The target is the HMA domain-containing protein from Bacillota, and the binder is a nanobody. Residues are numbered sequentially along each chain as shown.

Target sequence: MKIIVNVAMKQDDIIKTVEAVEGLEAKFIEKKGLKLYFEVNESQKDPAAYVKKVLKAVPQYGALYYAVENVK

Starting binder sequence, the first reference: QVQLQESGGGLVQPGGSLRLSCAASGSIFRLLAMGWYRQAPGKQREQVATIISKGLALYADSVKGRFTISRDNAKNTVYLQMNSLKPEDTAVYYCNAFYLDYSGRFRDSWGQGTQVTVSS

This is the structural model for those sequences.
């Protein structure tokens, strides 16, 4: 299962943060422009919503515009 | 409910060190992040350090190189080692936890705070 984090800034920090979240076992696959692709192997019902909740809890990302999407 | 208990605050001279502890107790399904915030009189509460569930530590610029956050997962306890303390570090320090409960809901808990005073 994959998710996309779409963000213009702090991409390296966000990659590290997403991989550091317990319950997803996320692994960064590749970047295509502003899109950061991750493989996730956690049985979360909505892994994109899960990641978005965790990113919102990180104060360093509070001013960023980003979206998180599930990939079939 | 999750309770957070801070300890380790006190009075210290400039250049000194303190180590804060925060123990989380209660029903936690998954601890996602823990951190330290501080509030000086007449100022807004500010983030100091955050540790993400697998150990990634994030710091405010004002404390980088002087403070170190760490966590003991077996004890649900977070530590803040504060070195090279300055009078500007004087504040009440609050522990925070962001977690999932056993109902799968995201929760946010705060401690009562511990005073750190840096003064000659």

All structures and outcomes below were computed by a structure prediction model, and none has been checked by experiment.

The first candidate carried L32F, in CDR1. For this variant, the predicted strength of binding shrank sharply, and the starting design remained the reference. Leu32 had made only slight contact with the target's Glu22, Tyr50 and Val54. With Phe32 the model no longer settled on a reliable placement of the binder, so there were no new contacts to interpret. One possible reading is that the larger aromatic ring was poorly accommodated there.

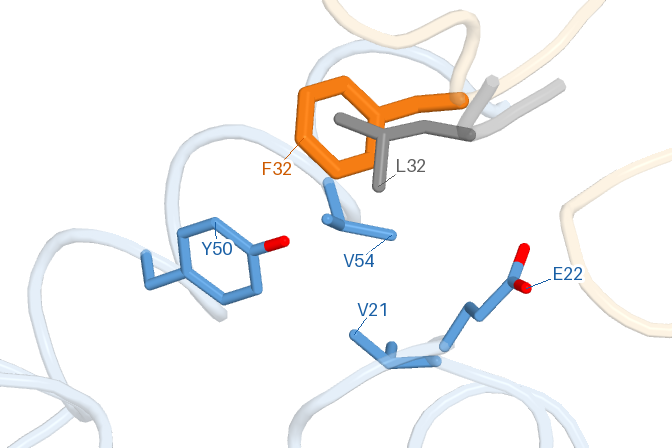
Close-up of L32F, with the old side chain in gray, the new one in orange and the target's Val21, Glu22, Tyr50 and Val54 in blue. Throughout, dashed lines are the polar contacts of just the one model drawn; the description keeps to bonds found in a majority of the models.

The second candidate carried I52T, in CDR2. Incorporating this mutation was predicted to reduce affinity by a large margin, and the reference was kept. Ile52 had rested against the target's Ala20 and Val21, a nonpolar pairing. Threonine is smaller and more polar, which probably weakened that contact; the model gave no dependable pose for the variant.

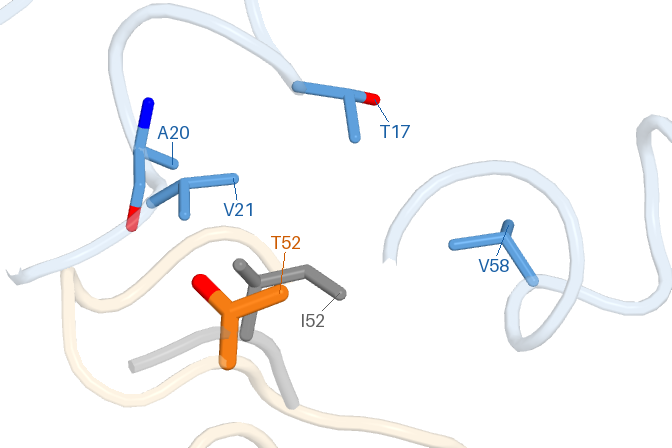
Close-up of I52T, laid onto the earlier design's pose, with the target's Thr17, Ala20, Val21 and Val58.

The third candidate carried L100W, in CDR3. The variant was predicted to engage the target less strongly than the reference did, and it was not carried forward. Leu100 had packed against the target's Tyr50; Trp100 covered both Tyr50 and Lys53, and Leu32 gained contacts with Val21, Val54 and Ala57. In exchange, Arg30 lost its hydrogen bond to Tyr50 and its packing on Glu22, while Phe98 lost Lys53. The bulk of tryptophan may have cost more in neighboring contacts than it added.

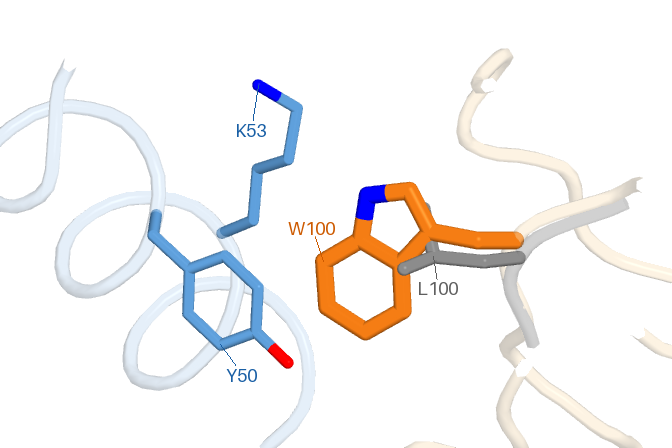
Close-up of L100W, with the target's Tyr50 and Lys53.

The fourth candidate returned to CDR2 with I52E. When compared with the reference, this mutation produced much looser predicted binding, and the reference again stood. The nonpolar contacts of Ile52 with the target's Ala20 and Val21 were replaced by no reliable pose at all. A negatively charged side chain is a poor match for such nonpolar neighbors, which likely contributed.

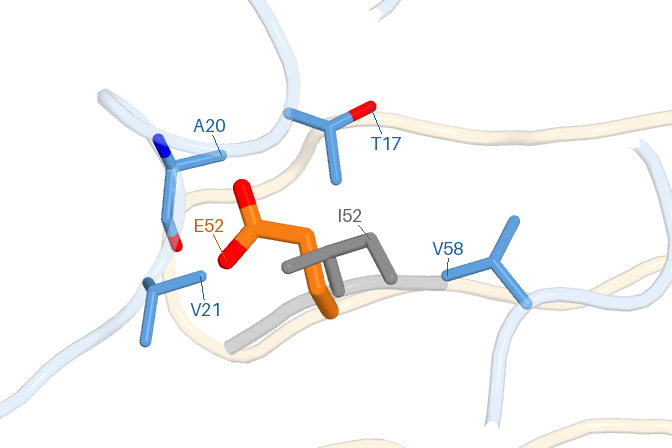
Close-up of I52E, laid onto the earlier design's pose, with the target's Thr17, Ala20, Val21 and Val58.

The fifth candidate carried S53G, also in CDR2. With it, the binder was predicted to hold the target more firmly, and S53G was carried into the new reference. The contacts do not explain this gain. The side chain of Ser53 had hydrogen-bonded to the backbone of the target's Ala20 and Glu22, whereas Gly53 only grazed those residues, and the salt bridge between the binder's Lys54 and the target's Glu25 also disappeared.

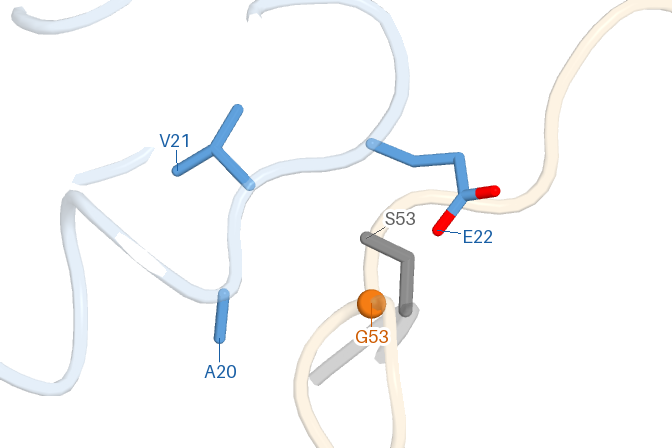
Close-up of S53G, with the target's Ala20, Val21 and Glu22.

The sixth candidate carried L100Q, in CDR3. The effect of this mutation was to lower the predicted affinity, and the reference was unchanged. Leu100 had packed on the target's Tyr50, but Gln100 made only marginal contact with it. The loss of a nonpolar side chain facing an aromatic ring is a plausible cause.

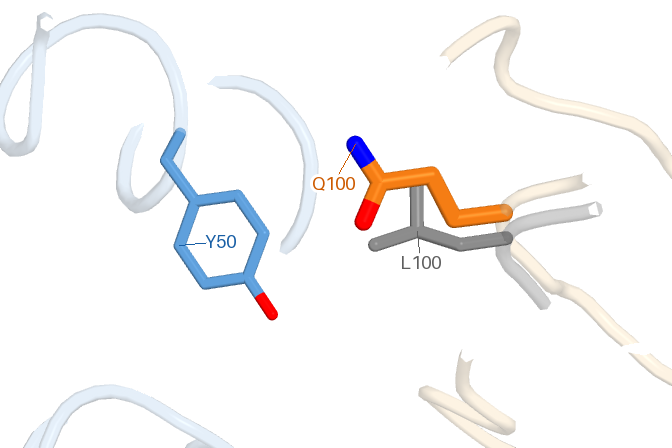
Close-up of L100Q, with the target's Tyr50.

The seventh candidate carried R30K, in CDR1. For this variant, the predicted strength of binding shrank by a large amount, and Arg30 was retained. Arg30 had packed on the target's Glu22 and Gly23 and hydrogen-bonded to Tyr50; Lys30 kept only the contact with Glu22. Both side chains are positively charged, so charge alone was apparently not enough to replace arginine's broader set of contacts.

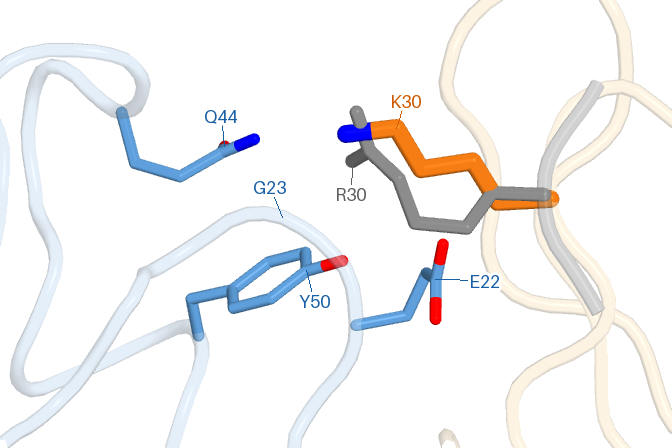
Close-up of R30K, with the target's Glu22, Gly23, Gln44 and Tyr50.

The eighth candidate carried L32Y, in CDR1. Incorporating it was predicted to reduce affinity greatly, and the reference stayed in place. Leu32 again had only light contact with the target's Glu22, Tyr50 and Val54 to lose, and the model found no trustworthy pose with Tyr32. As with phenylalanine here, the contacts do not establish a cause, although the size of an aromatic side chain may have been a problem.

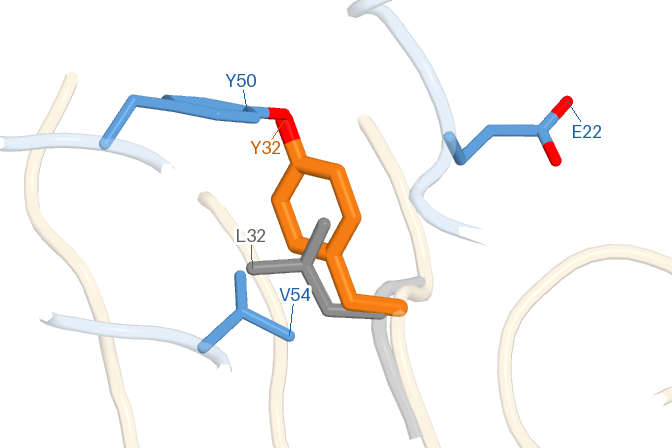
Close-up of L32Y, laid onto the earlier design's pose, with the target's Glu22, Tyr50 and Val54.

The ninth candidate carried F98L, in CDR3. This variant was predicted to engage the target less strongly than the reference did, and was set aside. Phe98 had packed on the target's Lys53 and Ala57, while Leu98 touched Lys53 and Val54 only lightly. A new contact between the binder's Leu58 and the target's Val58 did not offset the change. The smaller, non-aromatic side chain probably covered less of this surface.

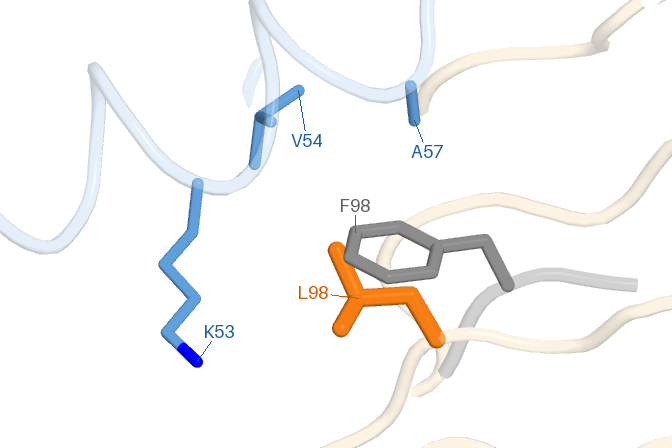
Close-up of F98L, with the target's Lys53, Val54 and Ala57.

The tenth candidate carried L56Y, in CDR2. When compared with the reference, this mutation produced tighter predicted binding, and it joined S53G in the new reference. Leu56 had packed on the target's Lys16, Thr17 and Ala20. Tyr56 kept Lys16 and Thr17, gave up Ala20, and added both packing on Asp13 and a hydrogen bond to it; Ile52 also gained contact with Thr17. A side chain that is both aromatic and able to hydrogen-bond seems well suited to this mixed, partly charged patch.

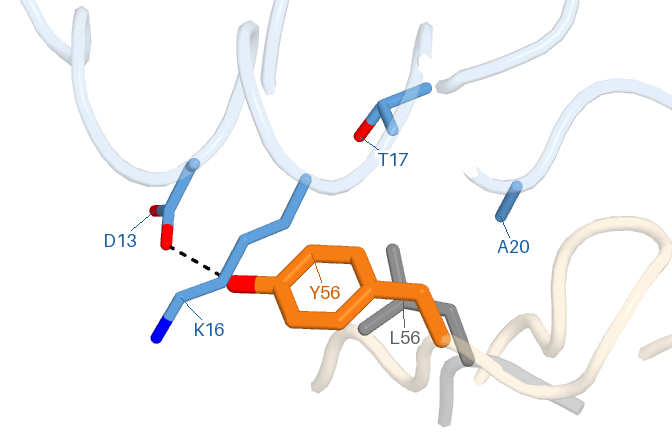
Close-up of L56Y, with the target's Asp13, Lys16, Thr17 and Ala20.

The eleventh candidate changed the same position again, with Y56V. With this mutation, the binder was predicted to hold the target less firmly, and Tyr56 was kept. Val56 packed on the target's Lys16 and Ala20 but lost Thr17 and everything Tyr56 had made with Asp13. Elsewhere, Tyr37 lost Pro59, Ile52 lost Ala20, and Lys54 exchanged its backbone pairing with Ala20 for packing on Glu22. Valine is small and cannot hydrogen-bond through its side chain, which likely accounts for part of the decline.

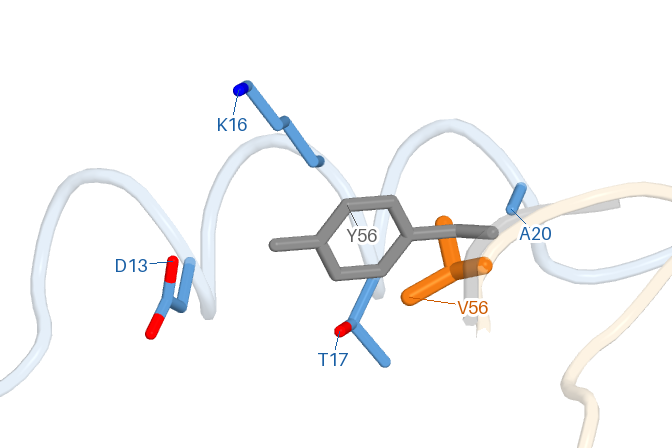
Close-up of Y56V, with the target's Asp13, Lys16, Thr17 and Ala20.

The twelfth candidate carried A33V, in CDR1. The effect of this mutation was to raise the predicted affinity, and it was added to the reference. The binder's Ala33 had made no steady contact with the target, whereas Val33 packed on the target's Ala57. Thr50 gained a hydrogen bond to Gln60, and Leu58 gained packing on Gln60 and Tyr61, while the backbone hydrogen bond from Tyr59 to Gln60 was lost. The extra nonpolar bulk of valine probably helped it reach the target.

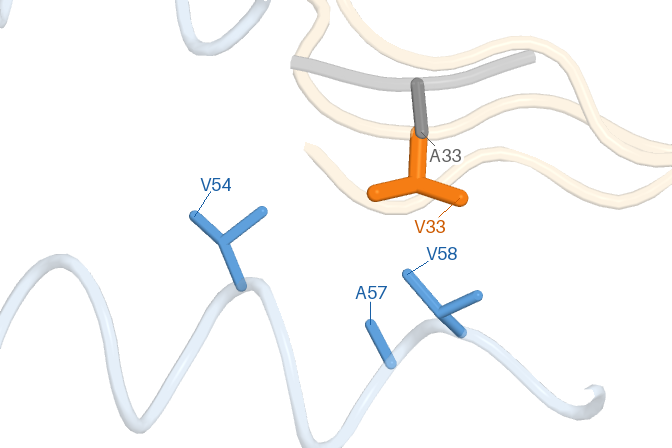
Close-up of A33V, with the target's Val54, Ala57 and Val58.

The thirteenth candidate carried F106L, in CDR3. For this variant, the predicted strength of binding shrank markedly, and Phe106 was retained. Phe106 had packed on the target's Tyr50 and Lys53; Leu106 kept only Lys53. Arg30 also lost Gly23, Ile52 lost Ala20, and Phe98 lost Lys53. Loss of the aromatic ring beside Tyr50 is a reasonable explanation for at least part of the drop.

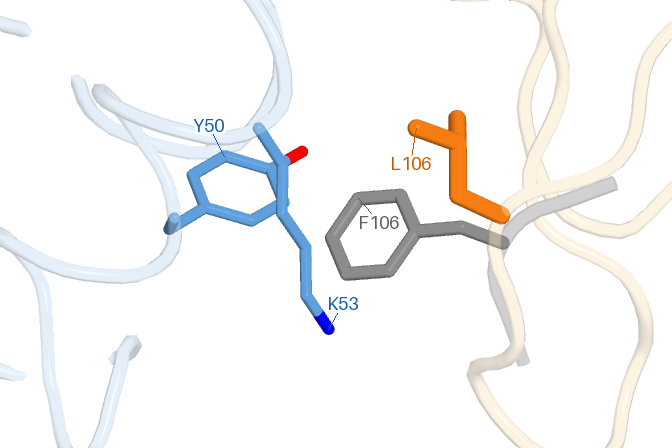
Close-up of F106L, with the target's Tyr50 and Lys53.

The fourteenth candidate carried F106Y at the same position. Incorporating it was not predicted to alter affinity appreciably, and the reference was left as it was. Tyr106 packed on the target's Tyr50 and Lys53 just as Phe106 had, while Leu32 gained contact with Tyr50 and Leu58 with Asp13. Retention of the aromatic ring probably explains why the change was tolerated.

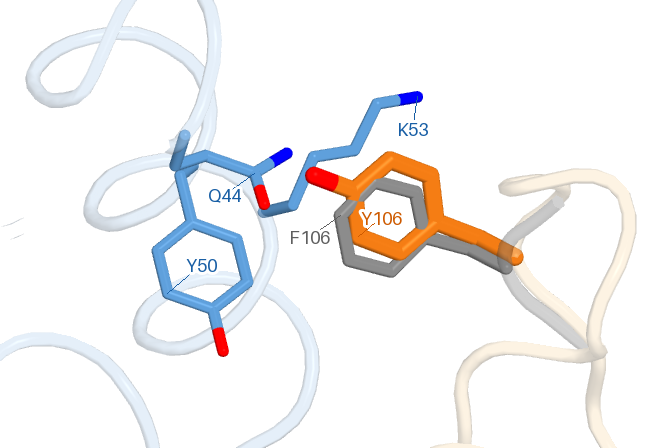
Close-up of F106Y, with the target's Gln44, Tyr50 and Lys53.

The fifteenth candidate carried T50R, in CDR2. The variant was predicted to engage the target far less strongly than the reference did, and it was not adopted. Thr50 had hydrogen-bonded to the target's Gln60; Arg50 packed on Pro59 instead. Lys54 gained a hydrogen bond to the backbone of Glu19, but Val33 lost Ala57 and Leu58 lost Tyr61. The long, charged side chain may have disturbed the nonpolar contacts around it.

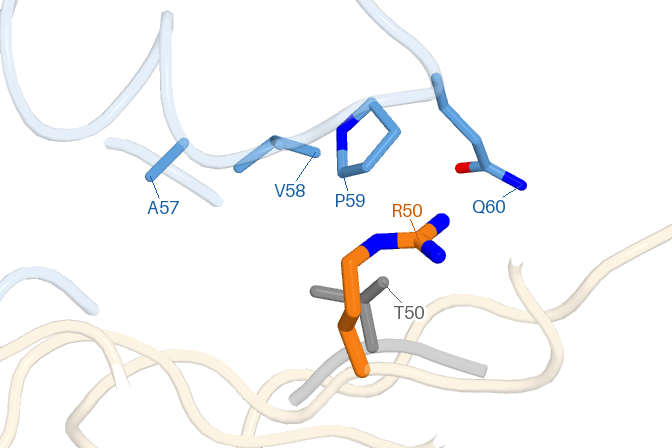
Close-up of T50R, with the target's Ala57, Val58, Pro59 and Gln60.

The sixteenth candidate carried G53E, in CDR2. When compared with the reference, it produced equivalent predicted binding, and Gly53 was kept. Gly53 had scarcely met the target's Ala20 and Glu22, whereas Glu53 packed on Glu22 and hydrogen-bonded to its backbone. Lys54 also gained Glu22, and Leu58 gained Asp13. Arg30, however, lost its contacts with Glu22, Gly23 and Tyr50, so gains and losses may have roughly cancelled.

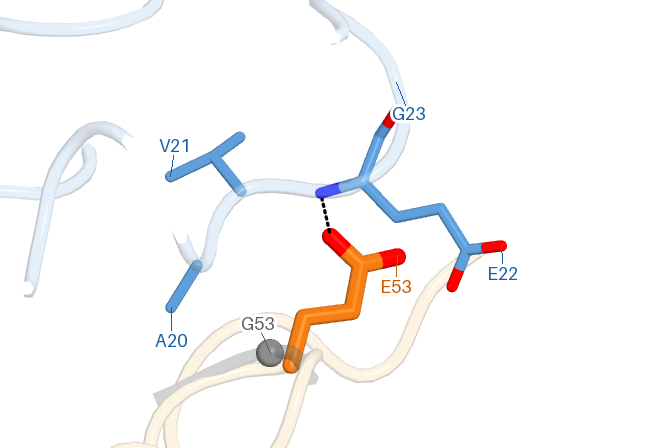
Close-up of G53E, with the target's Ala20, Val21, Glu22 and Gly23.

The overall best design was therefore the starting nanobody with S53G + L56Y + A33V, predicted to bind far better than the starting design.

Final binder sequence: QVQLQESGGGLVQPGGSLRLSCAASGSIFRLLVMGWYRQAPGKQREQVATIIGKGYALYADSVKGRFTISRDNAKNTVYLQMNSLKPEDTAVYYCNAFYLDYSGRFRDSWGQGTQVTVSS

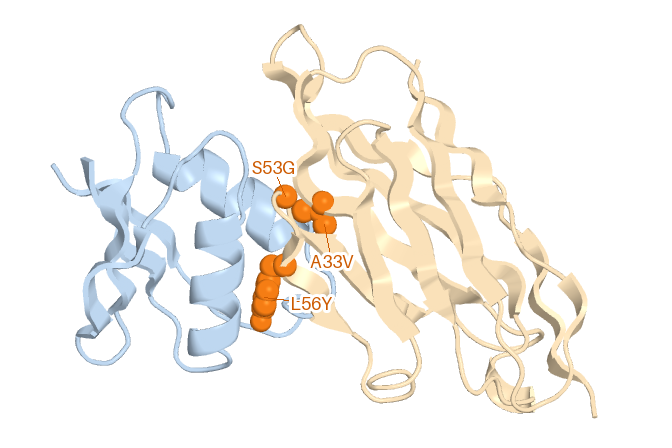
The whole final complex, with the target in pale blue, the binder in pale orange and the side chains that differ from the start as orange spheres.

Taken together, the predictions favor a binder that presents nonpolar and aromatic side chains to the target's Tyr50, Lys53 and Ala57, framed by a few polar contacts. In CDR3, position 106 needs an aromatic ring, with phenylalanine and tyrosine predicted to be equivalent; phenylalanine is preferred to leucine at 98, and leucine to either tryptophan or glutamine at 100. In CDR1, valine at 33 suits Ala57, leucine at 32 should not be exchanged for phenylalanine or tyrosine, and arginine at 30 is favored over lysine, although G53E held its predicted affinity without Arg30's contacts.

In CDR2, isoleucine at 52 should stay nonpolar against Ala20 and its neighbors, tyrosine at 56 suits Asp13, Lys16 and Thr17 better than leucine or valine, and threonine at 50 should not give way to arginine. Position 53 favors glycine over serine and tolerates glutamate, for reasons the contacts leave open. The main things to avoid are polar or charged replacements at nonpolar contacts, and added bulk that costs neighboring residues their hold.